The target is an orphan protein from Pseudoalteromonas.

Target: MKKFLPLLFLFSVPVYAEDVFFTSDKASSQFEFNTRCWAYAQIAEEPESVVDYYKNKARKEKFTEFQEGLNVGYASGFIKSGSMLLEISKTEAAQLVFNSTCKK

Starting antibody Fv, VH then VL, each numbered straight through from its first residue: VH: QVQLVESGGGLIQPGGSLRLSCAASGFTIDSYEMSWVRQAPGKGLEWVSVISPQGGTYYADSVKGRFTISRDNSKNTLYLQMNSLRAEDTAVYYCARGQIADPEFRYWGQGTLVTVSS VL: QSALTQPPSASGSPGQSVTISCTGTSSNIGGGDDVSWYQQHPGKAPKLMIYEVSKRPSGVPDRFSGSKSGNTASLTVSGLQAEDEADYYCSSWDSSLNGVVFGGGTKLTVL

In silico complex, binder last:
Amino acid sequence: MKKFLPLLFLFSVPVYAEDVFFTSDKASSQFEFNTRCWAYAQIAEEPESVVDYYKNKARKEKFTEFQEGLNVGYASGFIKSGSMLLEISKTEAAQLVFNSTCKK
Amino acid sequence: QVQLVESGGGLIQPGGSLRLSCAASGFTIDSYEMSWVRQAPGKGLEWVSVISPQGGTYYADSVKGRFTISRDNSKNTLYLQMNSLRAEDTAVYYCARGQIADPEFRYWGQGTLVTVSS
Amino acid sequence: QSALTQPPSASGSPGQSVTISCTGTSSNIGGGDDVSWYQQHPGKAPKLMIYEVSKRPSGVPDRFSGSKSGNTASLTVSGLQAEDEADYYCSSWDSSLNGVVFGGGTKLTVL
């Protein structure tokens, strides 16, 4: 290896920033994960059965309305920030995040 | 299919009370922000109130203190309790579904007419 | 309350384009991308035509387009058809009122 440049830029770095941005949402619990995916599914215009699935999973965890509201607010702000940064609609941003984070 | 069906409109005298209902089908009502929007005859649209999935409620200044938005999740139904009605409350009242933190209304009911007249 | 100003009427002939303006302030249209447009035929509920300034819901023809500059949003209806004759309302979030505001409405006539 004769060049000083990191190999990561040439071989392993993602080709566009929006994939890295939308895969960086990291929930620390099942409640956070399901609540955020509920919001992402709603903004992404996923089928109603998908929206209900994540809401019902979140609501099975014992939680307060305050804790739910914090995670909905996090998800909404995450999508708005990504939409502004990448100059795409909130629906498109949510589709990207939902597909990368919630579909597993 | 997402559907919203309002009911409970009618003729009432000033100072009276009336409760509007909005039966939702095709989705679960506490999954979305739900709003009431009204339209006086021959006039434009006016936002009235919203309830969030978490139960937070907000009101336009013109109705604050007189109107109460609520829901019954077991009946999948939204309500608007209207007290101390005035002539200027005469309108078609629409139930509308929003999204989390978004002001857009993608689904509307057919409306129910409230007439406040002596 | 008409925090947003629209012309009371607009008209065009079939096949032409018409633009409807919606003017607000920095607390509403000027402050974000939360601009929507609704079409309303007589006796019917409003229908969402445009959201987030320029996006169309599924099923809305691409001859409906939206834009904004500063405090003014615009709805353009191209290739006018008879069924486009309706009332059109803009809306925006208003940060000073912490609520949704609507324009006064524009009656579009297809000549």

Every structure and every binding outcome described here is computed from a modelled interface, not measured at the bench.

The first round changes two neighbours in CDR-H1, VH S31Y and VH Y32R, along with VL D33E in CDR-L1 and VL Y51N in the framework. If I had to sum up this set in a word, it'd be worse, and by a large predicted margin. In the starting design, VH S31 hydrogen-bonds target Q42 through its backbone and K55 through its side chain, while VH Y32 packs against Q42, E48 and V51 and hydrogen-bonds E48. VL D33 has no lasting contact, and VL Y51 only grazes E45 and T91. The variant has no reliable modelled pose. Losing the aromatic ring at VH 32 is a plausible cause, though the round can't isolate it. The starting design remains the current lead.

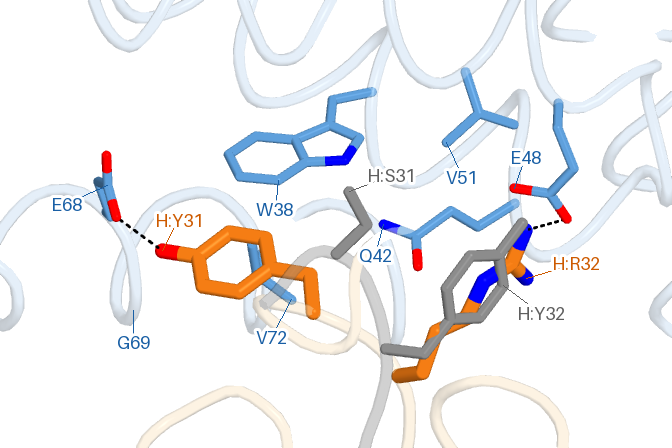
VH S31Y and Y32R, with the old side chains in gray, the new ones in orange and target residues W38, Q42, E48, V51, E68, G69 and V72 in blue. Each close-up shows one of several predicted models, with close polar atoms joined by dashes; the discussion ignores those that don't recur across predictions.

The next round combines VH T28S in CDR-H1, VH Q99Y in CDR-H3, VL D34Y in CDR-L1 and VL K55F in CDR-L2. Logged against the current lead, the set is predicted to be worse. Before the change, VH T28 hydrogen-bonds target D52, VL D34 forms a salt bridge with K90, VL K55 packs against S89, and VH Q99 makes only fleeting contact with Q42, I43 and E45. The new contacts can't be placed with confidence. One likely cost is the negative charge at VL 34, which faces a lysine. The lead stands.

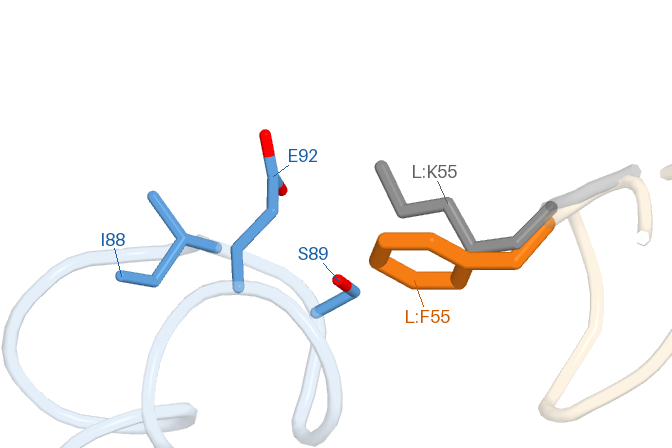
VL K55F, laid onto the earlier design's pose, near target residues I88, S89 and E92.

VH Q54F in CDR-H2 and VH D102S in CDR-H3 come next. The pair is worth a look, because it is predicted to impair binding to the target. VH Q54 originally packs on E68 and G69 and hydrogen-bonds E68. F54 spreads over W38, E68, G69 and V72 but gives up that hydrogen bond. VH D102 loses its salt bridge with target K90, and S102 merely brushes the lysine. Wider packing at 54 does not rescue the pair, perhaps because a charge pair is gone. The lead is unchanged.

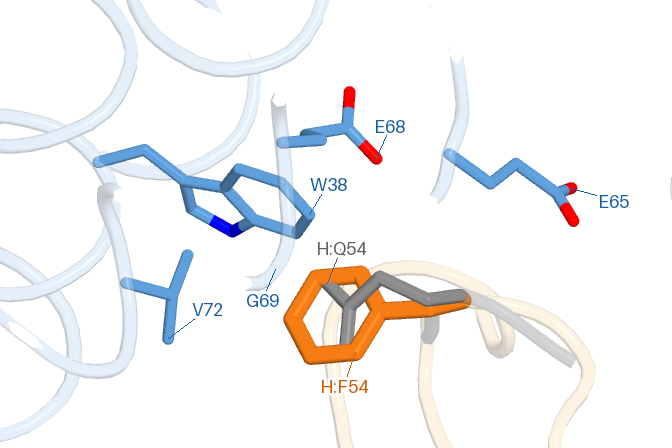
VH Q54F beside target residues W38, E65, E68, G69 and V72.

VH Y32N, VH Q54F and VH R97N now appear together with VL K55L. If the binder is given all four, it will likely bind the target much worse. VH R97, in CDR-H3, starts with a salt bridge to target E48, the same glutamate that VH Y32 touches. Asparagine at 97 carries no charge to answer it, which may contribute to the loss. VH Q54 and VL K55 also leave their earlier contacts with E68, G69 and S89 in doubt, since the model gives no dependable pose. The lead stays put.

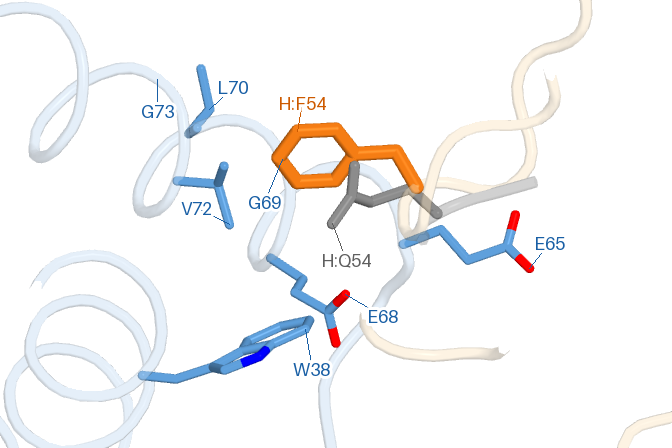
VH Q54F, laid onto the earlier design's pose, near target residues W38, E65, E68, G69, L70, V72 and G73.

Another round brings VH F27Y, T28S and Y32I in CDR-H1 and VH I100G in CDR-H3. The verdict on this group is strongly reduced predicted binding. VH I100 packs against target A39, Q42 and V72, with a backbone hydrogen bond to Q42. VH F27 packs on E48, T28 hydrogen-bonds D52, and Y32 bridges Q42, E48 and V51. Glycine has no side chain to fill the space left by I100, a likely part of the damage, but the new arrangement is too uncertain to read. The starting design still leads.

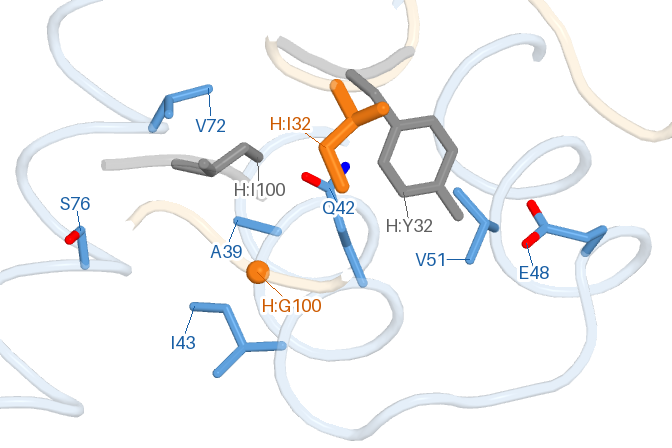
VH I100G and Y32I, laid onto the earlier design's pose, near target residues A39, Q42, I43, E48, V51, V72 and S76.

VH D30F in CDR-H1, VH I100L in CDR-H3 and VL D33N in CDR-L1 make up the following round. If I had to sum up the three in a word, it'd be worse, again by a large predicted margin. VH D30 begins with salt bridges to target K55 and R59. Phenylalanine cannot carry the negative charge that suits those two basic residues, so this is a reasonable suspect. I100L is a mild change by comparison, but the round does not test it alone, and no trustworthy pose shows where L100 settles. The lead is kept.

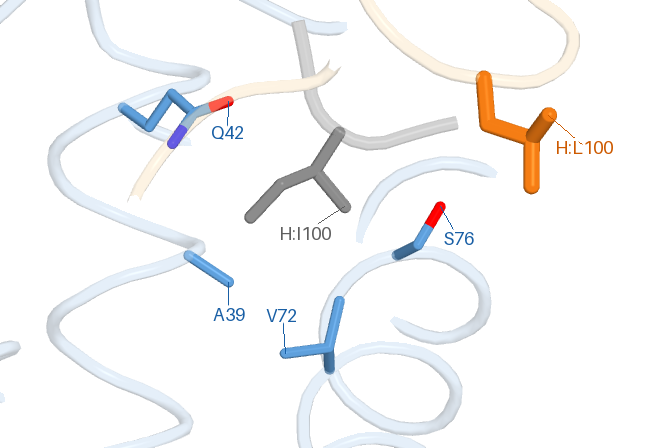
VH I100L, laid onto the earlier design's pose, near target residues A39, Q42, V72 and S76.

VH G26S and S31G in CDR-H1 are joined by VH R106S in CDR-H3. Logged against the current lead, the trio is predicted to be far worse. VH R106 packs on target E45 and forms a salt bridge with it; serine has no charge to replace that. Glycine at 31 also lacks the side chain that hydrogen-bonds K55, while G26 only skims E48. Either of the first two losses could matter, and the model cannot settle a pose that would tell them apart. The lead does not change.

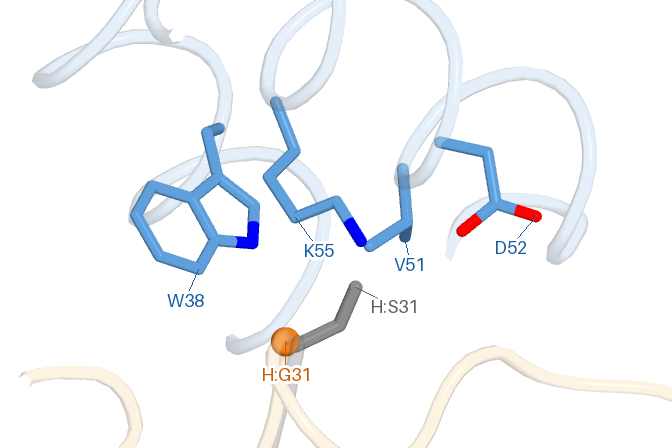
VH S31G, laid onto the earlier design's pose, near target residues W38, V51, D52 and K55.

VH E104R in CDR-H3 and VL K55Y in CDR-L2 form the next pair. It is worth a look, because it is predicted to improve binding to the target by a large margin. VH E104 has no steady contact beforehand. R104 forms a salt bridge with target E45 and hydrogen-bonds T91. VL Y55 keeps the packing on S89 and adds a hydrogen bond to that residue's backbone. VH Q54 also gains packing on E65. Reversing the charge opposite E45 is a sensible explanation, but the two mutations share the credit. Both are carried forward in the new lead.

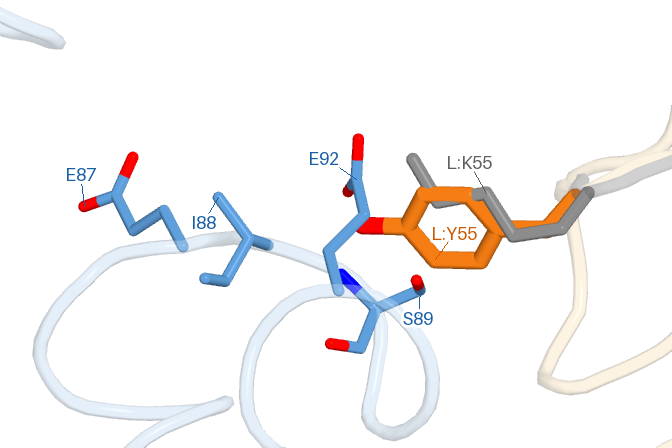
VL K55Y beside target residues E87, I88, S89 and E92.

VH Q99N and P103F in CDR-H3 arrive with VL G99T in CDR-L3. If the binder is given these three, it will likely bind the target better. The contacts don't explain why: VH N99 touches Q42 more lightly than Q99 did, and neither VH 103 nor VL 99 has a steady target contact before or after. Elsewhere, VH I100 gains a backbone hydrogen bond to target S76, while VL E52 stops packing on S89. All three mutations join the lead.

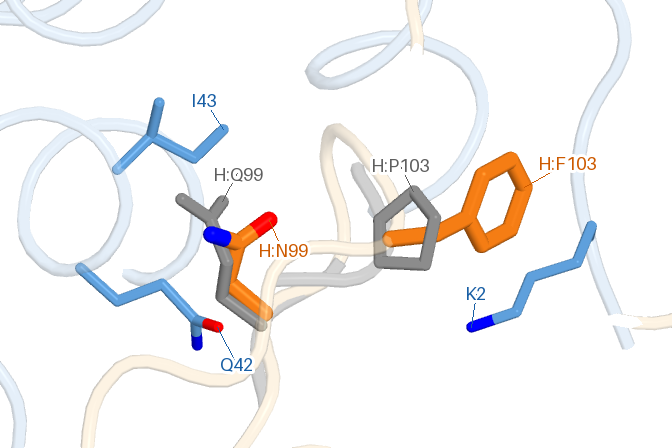
VH Q99N and P103F near target residues K2, Q42 and I43.

VH I29F in CDR-H1 and VL G31A in CDR-L1 are now paired with two reversals, VH N99Q and F103P. The verdict on the set is strongly reduced predicted binding. Q99 regains its packing on target Q42, yet VH S31 loses hydrogen bonds to W38, D52 and K55. Residues VH 29, VH 103 and VL 31 have no steady contact either way. The lost polar contacts at S31 may account for the drop, but which mutation causes them is unclear. The lead holds.

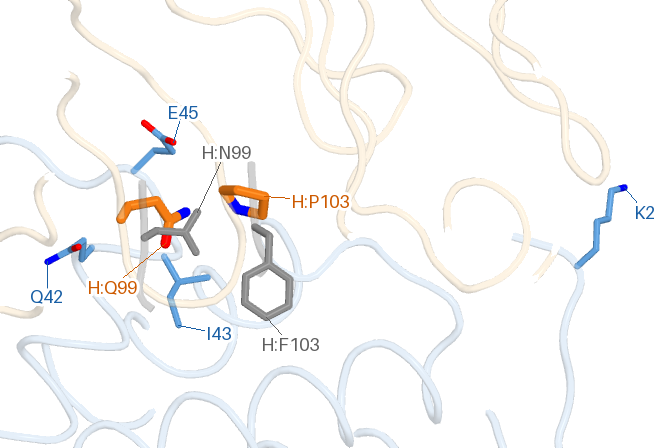
VH N99Q and F103P near target residues K2, Q42, I43 and E45.

VH S31D in CDR-H1 is tried with VH R97K and I100Q in CDR-H3. If I had to sum up the trio in a word, it'd be worse, by a large predicted margin. D31 gains a salt bridge with target K55 but sits near the like charges of E48 and D52. K97 preserves the salt bridge with E48. Q100 still packs on Q42 and V72 but loses A39 and I43. A polar side chain is probably a poor match for that partly hydrophobic patch, though D31 could be equally to blame. The lead is retained.

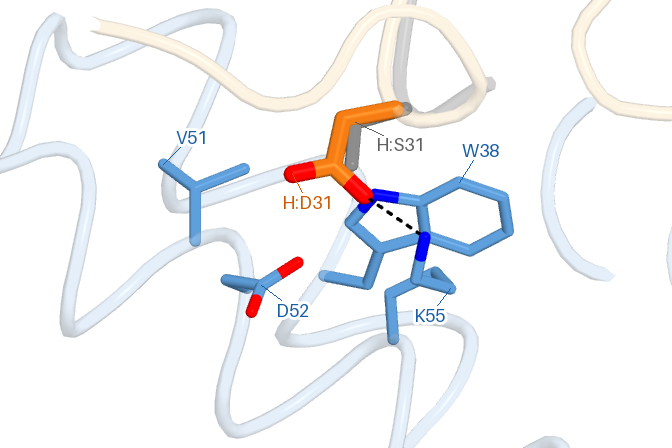
VH S31D beside target residues W38, V51, D52 and K55.

Two CDR-H1 mutations, VH G26S and Y32F, follow. Logged against the current lead, the pair is predicted to be worse. F32 keeps the packing on target Q42, E48 and V51 but loses the hydrogen bond to E48, as expected without tyrosine's hydroxyl. S26 grazes E48 just as G26 did. VH S31 also loses its hydrogen bond to K55, and I100 its backbone bond to S76, so the hydroxyl is a likely cause rather than a proven one. The lead carries on.

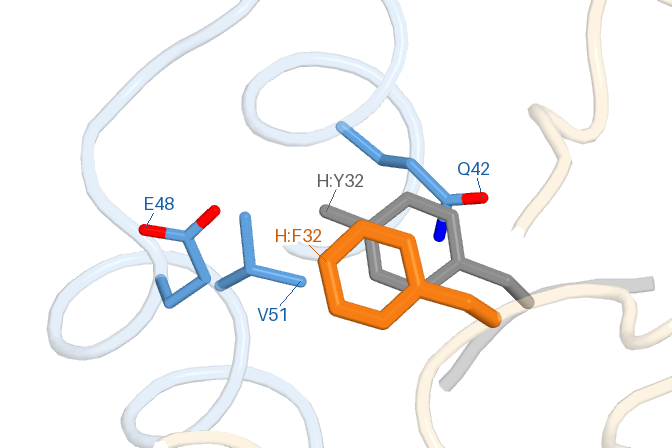
VH Y32F beside target residues Q42, E48 and V51.

VH N99Q, F103P and R104E in CDR-H3 and VL Y55K in CDR-L2 restore four starting residues at once. The set is worth a look, because it is predicted to impair binding to the target severely. E104 has no steady contact, so the salt bridge to target E45 and the hydrogen bond to T91 vanish, although VH R106 picks up E45 instead. VL K55 still packs on S89 but no longer on I88. Putting a negative charge back near E45 probably hurts, with the other reversals possibly adding to it. The lead survives.

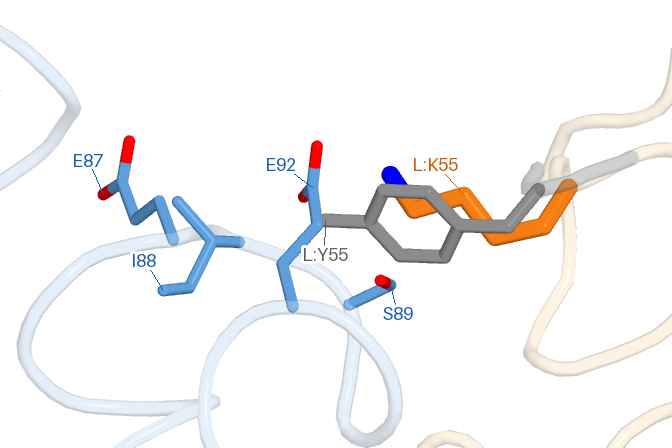
VL Y55K beside target residues E87, I88, S89 and E92.

VH T28Y and S31N in CDR-H1 are combined with VH P53A in CDR-H2. If the binder is given all three, it will likely bind the target worse. Y28 packs on target E48 and D52, and N31 hydrogen-bonds both, but N31 no longer bonds K55. A53 keeps P53's contacts with W38 and R59. Meanwhile VH R97 loses its salt bridge with E48, a plausible price for the rearrangement, whose source the round cannot isolate. The lead is untouched.

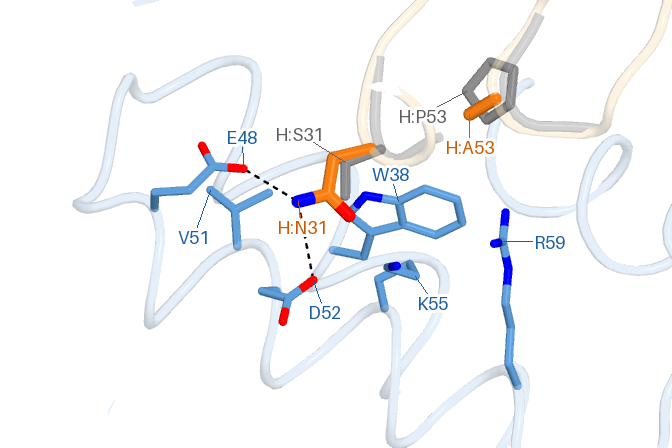
VH S31N and P53A beside target residues W38, E48, V51, D52, K55 and R59.

VH S31R in CDR-H1 comes with VH N99D and R104N in CDR-H3. The verdict on the three is strongly reduced predicted binding. Before them, S31 hydrogen-bonds target W38, Q42, D52 and K55, and R104 pairs with E45 and T91. Asparagine removes the positive charge that answers E45, which may explain part of the loss. The variant's own contacts are too uncertain to judge. The lead remains.

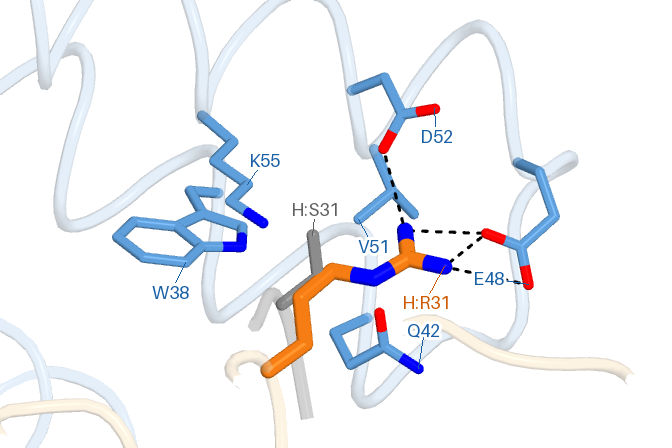
VH S31R, laid onto the earlier design's pose, near target residues W38, Q42, E48, V51, D52 and K55.

VH I29V and E33Y in CDR-H1 are joined by VH G98S and I100M in CDR-H3. If I had to sum up the four in a word, it'd be better, as a prediction. M100 keeps I100's packing on target A39, Q42, I43 and V72, adds W38, and gains a backbone hydrogen bond to Q42 beside the one to S76. Residues 29, 33 and 98 have no steady contact before or after. Methionine's long hydrophobic side chain may suit this patch, but the round does not isolate it. All four mutations enter the lead.

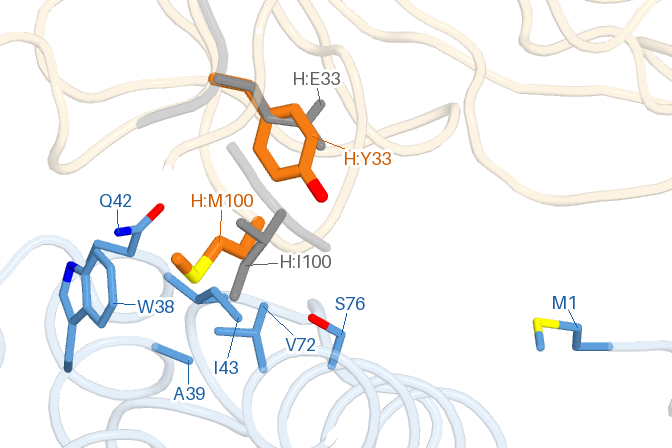
VH I100M and E33Y near target residues M1, W38, A39, Q42, I43, V72 and S76.

VH T28H in CDR-H1 and VL D33F in CDR-L1 are the next pair. Logged against the current lead, it is predicted to be equivalent. T28 hydrogen-bonds target D52 and K55, whereas H28 only grazes them, and VH S31 drops its bond to D52. F33 finds no steady contact. These losses carry no visible predicted penalty, and the contacts don't show what offsets them. Neither mutation is carried forward.

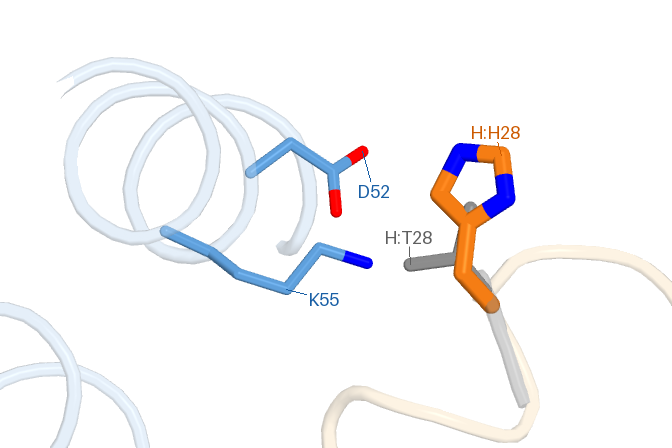
VH T28H beside target residues D52 and K55.

The best design is therefore the lead set by the I100M round, predicted to be far better than the start. It carries VH I29V, E33Y, G98S, Q99N, I100M, P103F and E104R, and VL K55Y and G99T.

Final design, VH then VL: VH: QVQLVESGGGLIQPGGSLRLSCAASGFTVDSYYMSWVRQAPGKGLEWVSVISPQGGTYYADSVKGRFTISRDNSKNTLYLQMNSLRAEDTAVYYCARSNMADFRFRYWGQGTLVTVSS VL: QSALTQPPSASGSPGQSVTISCTGTSSNIGGGDDVSWYQQHPGKAPKLMIYEVSYRPSGVPDRFSGSKSGNTASLTVSGLQAEDEADYYCSSWDSSLNTVVFGGGTKLTVL

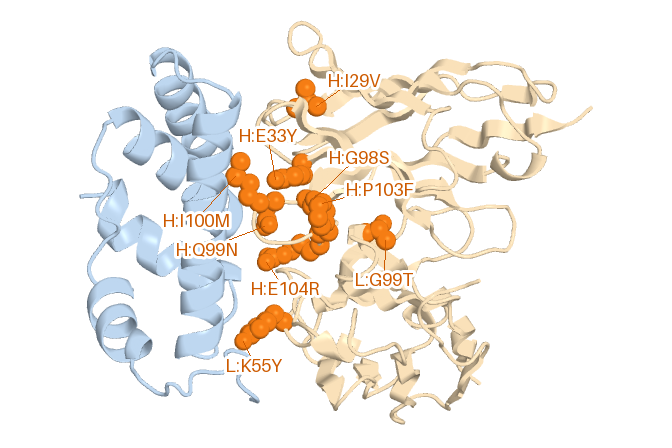
The whole final complex, with the target in pale blue, the binder in pale orange and the side chains that differ from the start as orange spheres.

What the predictions favor for this target is a binder that matches its charges around a modest hydrophobic patch. VH 100 sits at that patch, by W38, A39, I43 and V72, and favors a sizeable hydrophobic side chain. Methionine is in the best design, while glycine and glutamine appear only in losing sets. VH Y32 seems to need both ring and hydroxyl: arginine, asparagine, isoleucine and phenylalanine all come in worse rounds. VH S31 is best left small and polar, since tyrosine, glycine, aspartate, asparagine and arginine all accompany losses. VH 104 favors arginine near acidic E45, and glutamate there is best avoided. Acidic VH D30 and D102 suit basic K55, R59 and K90, and basic VH R97 suits E48. At VH 54, glutamine looks safer than phenylalanine. VL 55 favors tyrosine near I88 and S89, while VH 28 tolerates histidine. Because every round mixes mutations, these are leanings, not isolated effects, and the benefit of the changes at VH 99, VH 103 and VL 99 remains unexplained.